Side-chain swaps in a minibinder directed at PyrR

A phenylalanine in a loop of the bacterial bifunctional protein PyrR was the most distinctive residue of the target site, surrounded by side chains from both helices of an 80-residue minibinder. The rest of the site combined further loop residues with a helical stretch bearing two arginines and a glutamate. All structures described here were predicted, and every change in binding was a computational estimate, with nothing measured.

Target sequence: MRVLLKAEDYEKVLPRLAAEVIEKENMDKLSIVGIRRRGDYLAVRLKKLIEEKINIDIPIGAIDINLYRDDLSTLSEFPEIKETDIPFDITGKTILLVDDVLYTGRTIRAALNALFEYGRPQRVVLLVLVDRFGRELPISANYVGLALNVPADQYISVRIKELEGEDIVLLKDKA

Starting design: MSPDEIRKAELEAMLPAYLAELGRIARRIRSLDRQIDNSGGKNLVELWAQLDAAERANFRVKRAYTPVYKEWKAVKARLQ

This is the structural model for those sequences.
Amino acid sequence: MRVLLKAEDYEKVLPRLAAEVIEKENMDKLSIVGIRRRGDYLAVRLKKLIEEKINIDIPIGAIDINLYRDDLSTLSEFPEIKETDIPFDITGKTILLVDDVLYTGRTIRAALNALFEYGRPQRVVLLVLVDRFGRELPISANYVGLALNVPADQYISVRIKELEGEDIVLLKDKA
Amino acid sequence: MSPDEIRKAELEAMLPAYLAELGRIARRIRSLDRQIDNSGGKNLVELWAQLDAAERANFRVKRAYTPVYKEWKAVKARLQ
């Protein structure tokens, strides 16, 4: 187990990514969409960082592509199922899609499918905290916090303060 | 029965069908993911197309479930 980023690194990397977005994108057309479970919290942080610098209100939403775990509920109790929440018009806009780790591209493909049910953005740009390579699909990120090749017997564990109580990125063995 | 009690019963008759469909779609997606992992490249175009369709169905059923669930929660709260 190896530490790749610690809390102090998040404090440098996230503002750098926000600054890159400000430099390269049209802020008047920008909306942010995070991929649950960690990408939506990272998206909120990026929104705050951008708005601190340019005093603009950037729309934000979240995409849920998680699968329902099949169980039987009683008639008096039904589960709340998280859904995609995009409370703004995406057509003709630039969407900053945010996720924690880019691996095969399968998650990004699924998120794009969900996004396109809401409209046709002018462009979608991808921001990830970690690009670990190992693509099965021709998908790349426009903004990358940390890029590294990870062997097939290892994986990246991203932890964020909002869910795990700490900001850390770990390289772990699968077995 | 009050109107709220009638509506609650109607919603409770509807909700299980959504959950059963979500369960079927989730099992289908997991199966397609395994088939893609194990394909050795054979039939990948068709498998990815089926996965895309199943993911779109998952999105649509979740979207349809949510307002029914929210109404059920609100009616249930009024009856307490």

The first trial, K62M in the binder's second helix, ranked lower than the starting design, which was kept. K62 had formed a salt bridge with target D64, hydrogen-bonded to the backbone of target N66 and rested against target I81. The variant could not be placed reliably on PyrR, possibly because methionine offers neither the charge nor the hydrogen-bond donor of lysine.

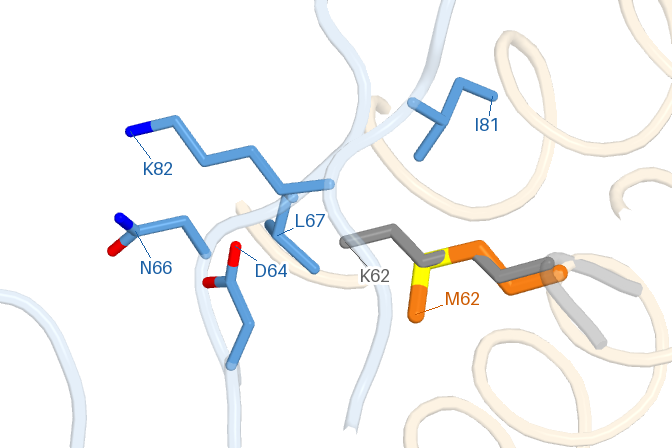
K62M, with the old side chain in gray, the new one in orange and target D64, N66, L67, I81 and K82 in blue. Each close-up shows one of several predicted models, with close polar atoms joined by dashes; a bond that most other predictions lack is treated as absent in the text.

I29Y, in the first helix, left the ranking essentially unchanged and was not retained. Both side chains lay against target L67. Binder N58 gained a hydrogen bond to the target backbone while binder W48 lost contact with target R106 and L137, changes that may have offset each other.

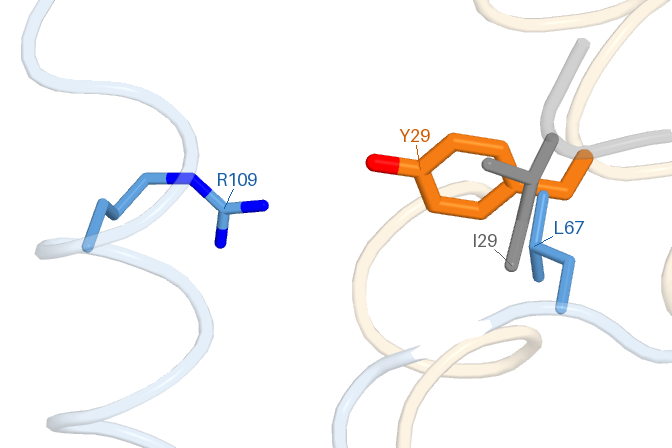
I29Y beside target L67 and R109.

The pair I36W/T66N was predicted to bind better and became the working design. I36 had only grazed target R106, whereas tryptophan spread across R106, R109 and L137 and hydrogen-bonded to E136. At binder position 66, asparagine kept threonine's contact with target E83 and added hydrogen bonds to that residue and the backbone of target I81. A broad ring suits the flat faces of arginines, and an amide suits exposed loop backbone, so either swap could have contributed.

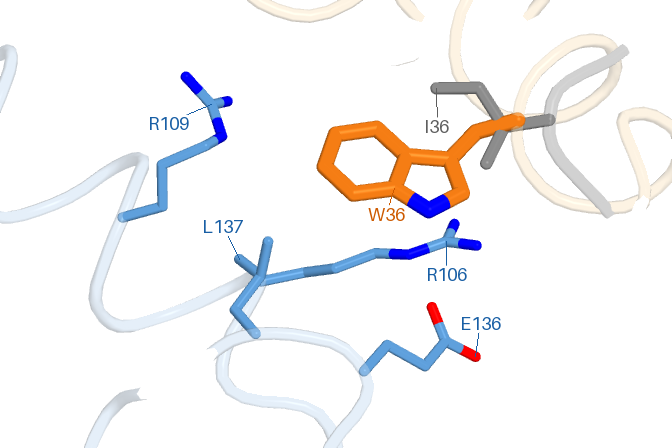
I36W with target R106, R109, E136 and L137.

W48F/E55Y/R56K ranked higher again, and all three swaps were carried forward. F48 stayed against target R109 and hydrogen-bonded to it through the backbone, but lacked tryptophan's reach to L137. Y55 gave up glutamate's salt bridge with target R109 and hydrogen bond to N113, retaining A110 and adding I65. K56 preserved arginine's salt bridge with target E117, though not its bond to N113, which binder D52 now engaged. The added nonpolar contact of Y55 may have outweighed the polar losses, but no swap was isolated.

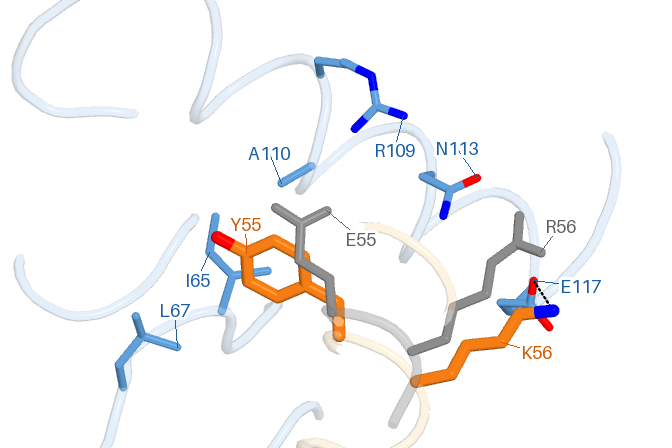
E55Y and R56K among target I65, L67, R109, A110, N113 and E117.

With P16R/G23R, predicted binding stayed about the same, and the working design stood. R16 leaned on target F78 as proline had. R23 reached target Y68 and D70, which glycine had scarcely touched, and formed a salt bridge with D70. Binder R27 lost its own bridge to that aspartate, so one arginine apparently just replaced another.

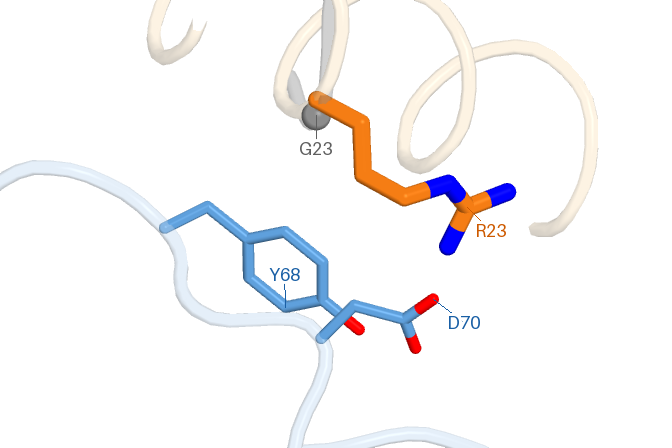
G23R near target Y68 and D70.

R30D also ranked level and was set aside. The charge reversal exchanged contact with target L67 for a salt bridge with target R69. The bridge between binder R27 and target D70 disappeared, however, perhaps cancelling the benefit.

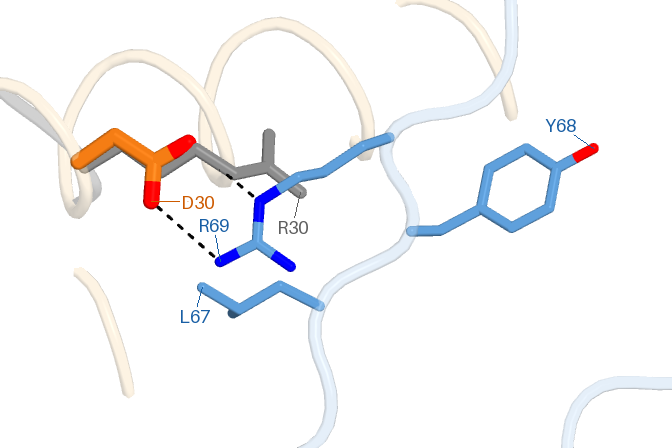
R30D alongside target L67, Y68 and R69.

R30I/W36E was predicted to bind worse and was discarded. Binder position 30 shifted its contact from target L67 to R69, while E36 formed a salt bridge with target R106 in place of tryptophan's packing against R106 and L137. Binder L19 and L22 also lost target Y68, and binder R27 lost D70. The new charge pair seemingly did not repay these losses, though either swap could have been responsible.

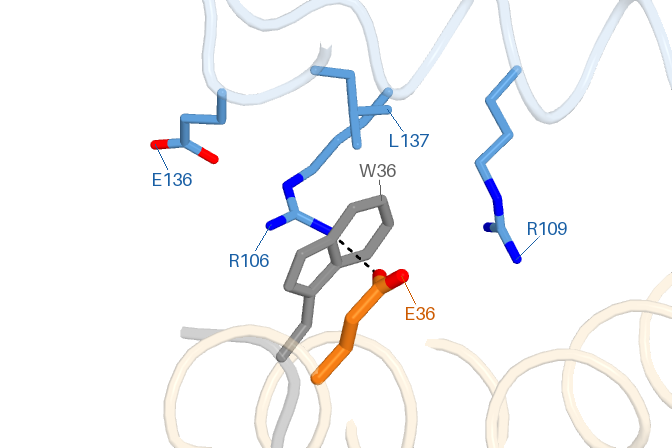
W36E with target R106, R109, E136 and L137.

The next trial, W36I/F48W/N66S, ranked below the working design and was not kept. I36 retained target R106 but lost L137, while the restored W48 touched both as well as R109. Serine at binder position 66 still hydrogen-bonded to target E83 but no longer to the I81 backbone. The smaller side chains at 36 and 66 were plausible causes, although their effects could not be separated from that of F48W.

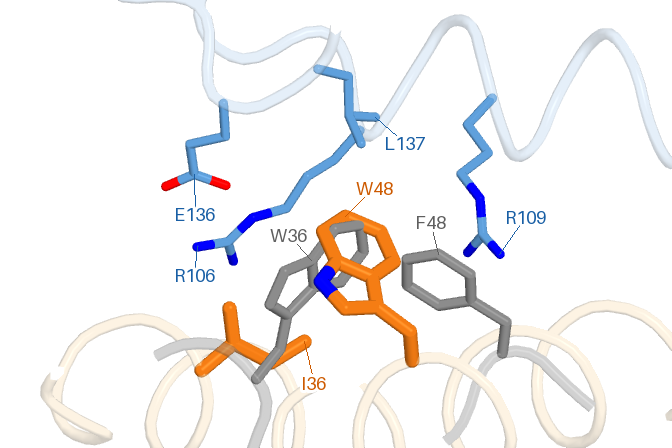
F48W and W36I beside target R106, R109, E136 and L137.

Tested alone, G23R made no appreciable difference to the ranking, and glycine remained. Arginine again filled out the faint contact with target Y68 and paired with target D70 at the expense of binder R27. The repetition supported the inference that the two arginines competed for one partner.

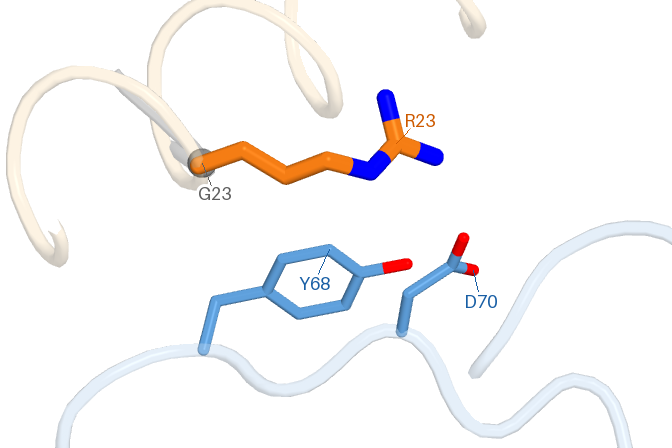
G23R with target Y68 and D70.

Y55W ranked worse, so tyrosine stayed. Tryptophan kept the contacts with target I65 and A110 and added L67, but binder N58 lost its hydrogen bond to the backbone of target N66. The bulkier ring may have disturbed the fit along this loop even as it touched more of it.

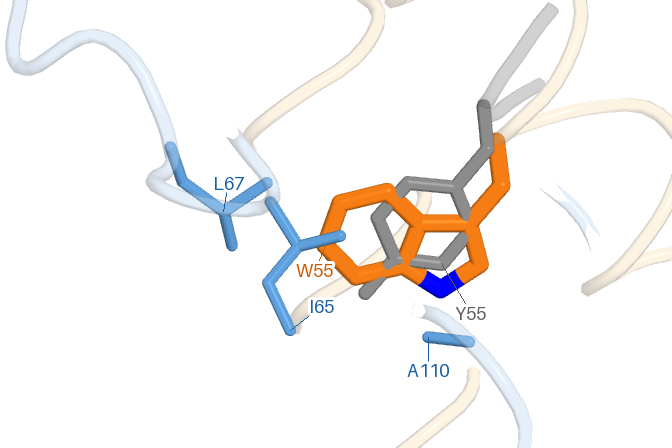
Y55W among target I65, L67 and A110.

Predicted binding was far worse for Y55I/R63M, which was dropped. Isoleucine reached target A110 but not I65, and position 63 remained marginal, brushing target E83 and Y118 as arginine and only Y118 as methionine. Hydrogen bonds from binder D33 and N58 to the target also vanished. Together with the preceding trial, this suggested that tyrosine was well sized for position 55, although removing the charge at 63 may also have mattered.

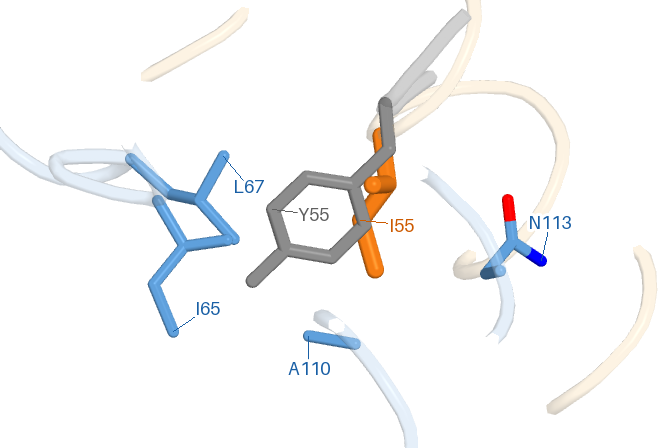
Y55I with target I65, L67, A110 and N113.

Y65K/N66W likewise ranked far lower and was rejected. Y65 had hydrogen-bonded to the backbone of target P79 and lain against I81, whereas lysine turned to target Y68 and a salt bridge with E83. W66 touched target E83 but made neither of asparagine's hydrogen bonds. Farther away, binder D52 lost its salt bridge with target R109. Releasing the loop backbone at neighbouring positions may have shifted the whole binder.

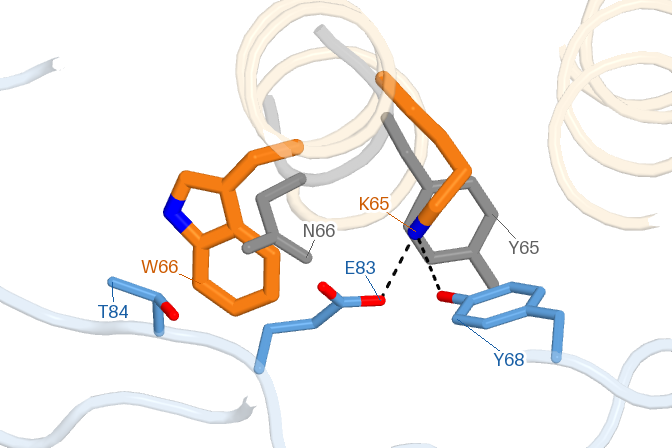
Y65K and N66W near target Y68, E83 and T84, with the old binder laid onto the new pose.

The single swap F59R was predicted to bind better and entered the working design. Phenylalanine had rested on target T84, while arginine lay against target A114 and formed a salt bridge with E117. Binder K56 lost its bridge to that glutamate and binder D52 its hydrogen bond to target N113, but binder D37 no longer sat close to the like-charged target E136. Arginine probably suited this position because it could combine packing with charge pairing along the target helix.

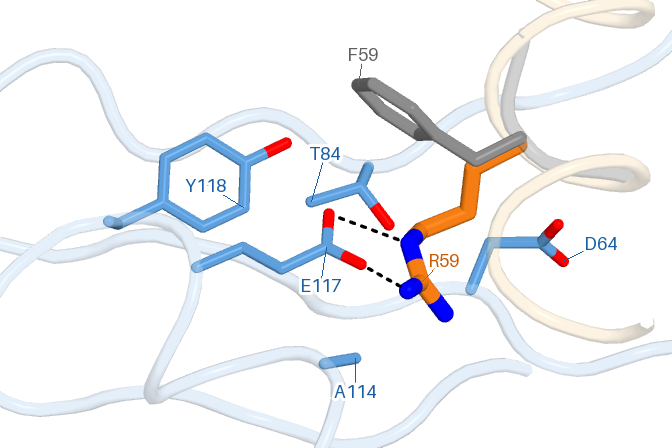
F59R among target D64, T84, A114, E117 and Y118.

L22P/D37Q/K62M ranked far worse than this new working design and went no further. P22 still met target Y68, as leucine had, but proline tends to distort a helix. Q37 lost aspartate's salt bridge with target R106. M62 touched target Y68 and I81 without lysine's bonds to D64 and the N66 backbone. All three swaps were plausible liabilities, and K62M had already ranked lower on its own.

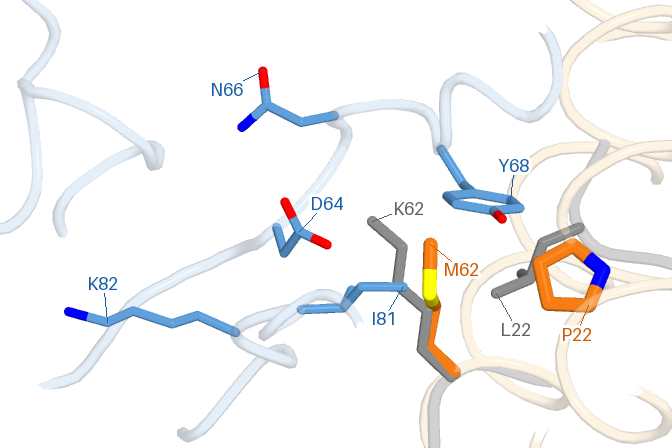
K62M and L22P with target D64, N66, Y68, I81 and K82.

D52L alone was predicted to bind far worse, and aspartate was retained. Leucine preserved the contact with target N113 but could not form the salt bridge with target R109, and binder D37 again approached target E136. Because the two side chains are similar in shape, the lost charge was the likeliest explanation.

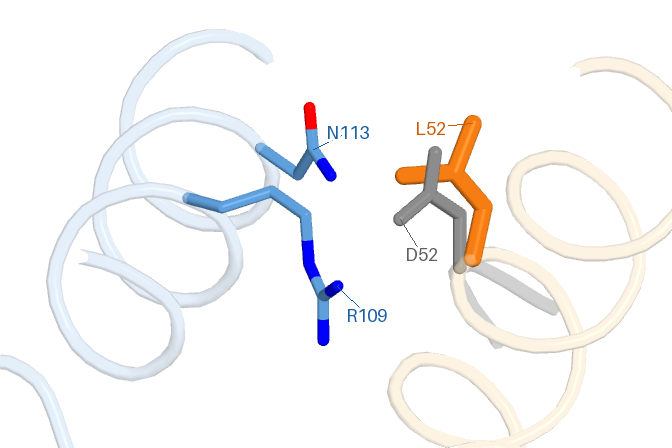
D52L beside target R109 and N113.

R30K/W36I/R63K ranked lower and was not adopted. K30 settled against target L67, which arginine had only skimmed, and position 63 stayed peripheral. I36 kept target R106 but lost L137, and binder D37 drew near target E136. Since both lysines conserved charge, suspicion fell on the loss of W36. Every trial that removed this tryptophan ranked lower, though none removed it alone.

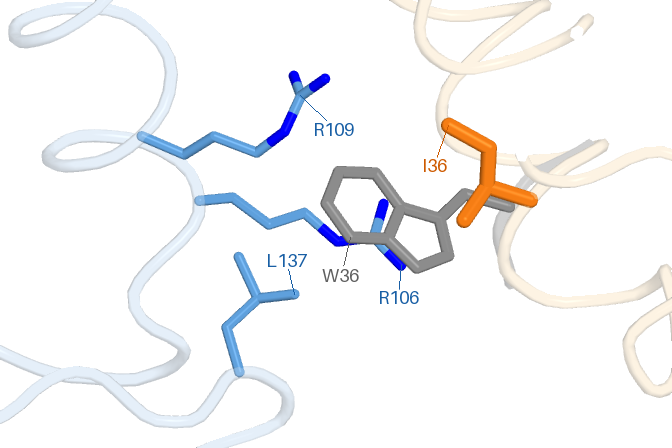
W36I with target R106, R109 and L137.

The best design overall therefore carried W36, F48, Y55, K56, R59 and N66, from the swaps I36W/W48F/E55Y/R56K/F59R/T66N. It ranked far higher than the starting design, and its interface was predicted with confidence.

Final design: MSPDEIRKAELEAMLPAYLAELGRIARRIRSLDRQWDNSGGKNLVELFAQLDAAYKANRRVKRAYNPVYKEWKAVKARLQ

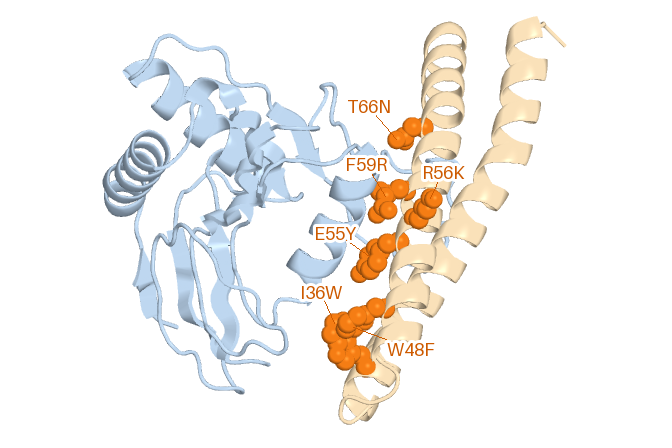
The whole final complex, with the target in pale blue, the binder in pale orange and side chains that differ from the start as orange spheres.

Along the target's helical stretch, the predictions favored complementary charges interspersed with aromatic rings. Binder D52 paired with target R109 and binder R59 with target E117, both supported by single swaps, while binder D33 and D37 faced target R106. The preferred designs also placed tryptophan at 36, over target R106 and L137, and tyrosine at 55, against target I65 and A110.

Along the target's loops, the predictions favored side chains that hydrogen-bond to backbone: lysine at binder position 62, which also paired with target D64, tyrosine at 65 and asparagine at 66. Target F78 remained enclosed by binder E12, L15, P16, L19, Y69 and W72, a mostly nonpolar group left largely untested. New charge pairs from positions 23 and 30 brought no predicted gain. The changes to avoid were nonpolar replacements at 52 or 62, a bulkier ring at 55 and, on the weaker evidence of combined swaps, smaller side chains at 36 or 55, proline in the middle of the first helix and loss of the backbone bonds made from 65 and 66.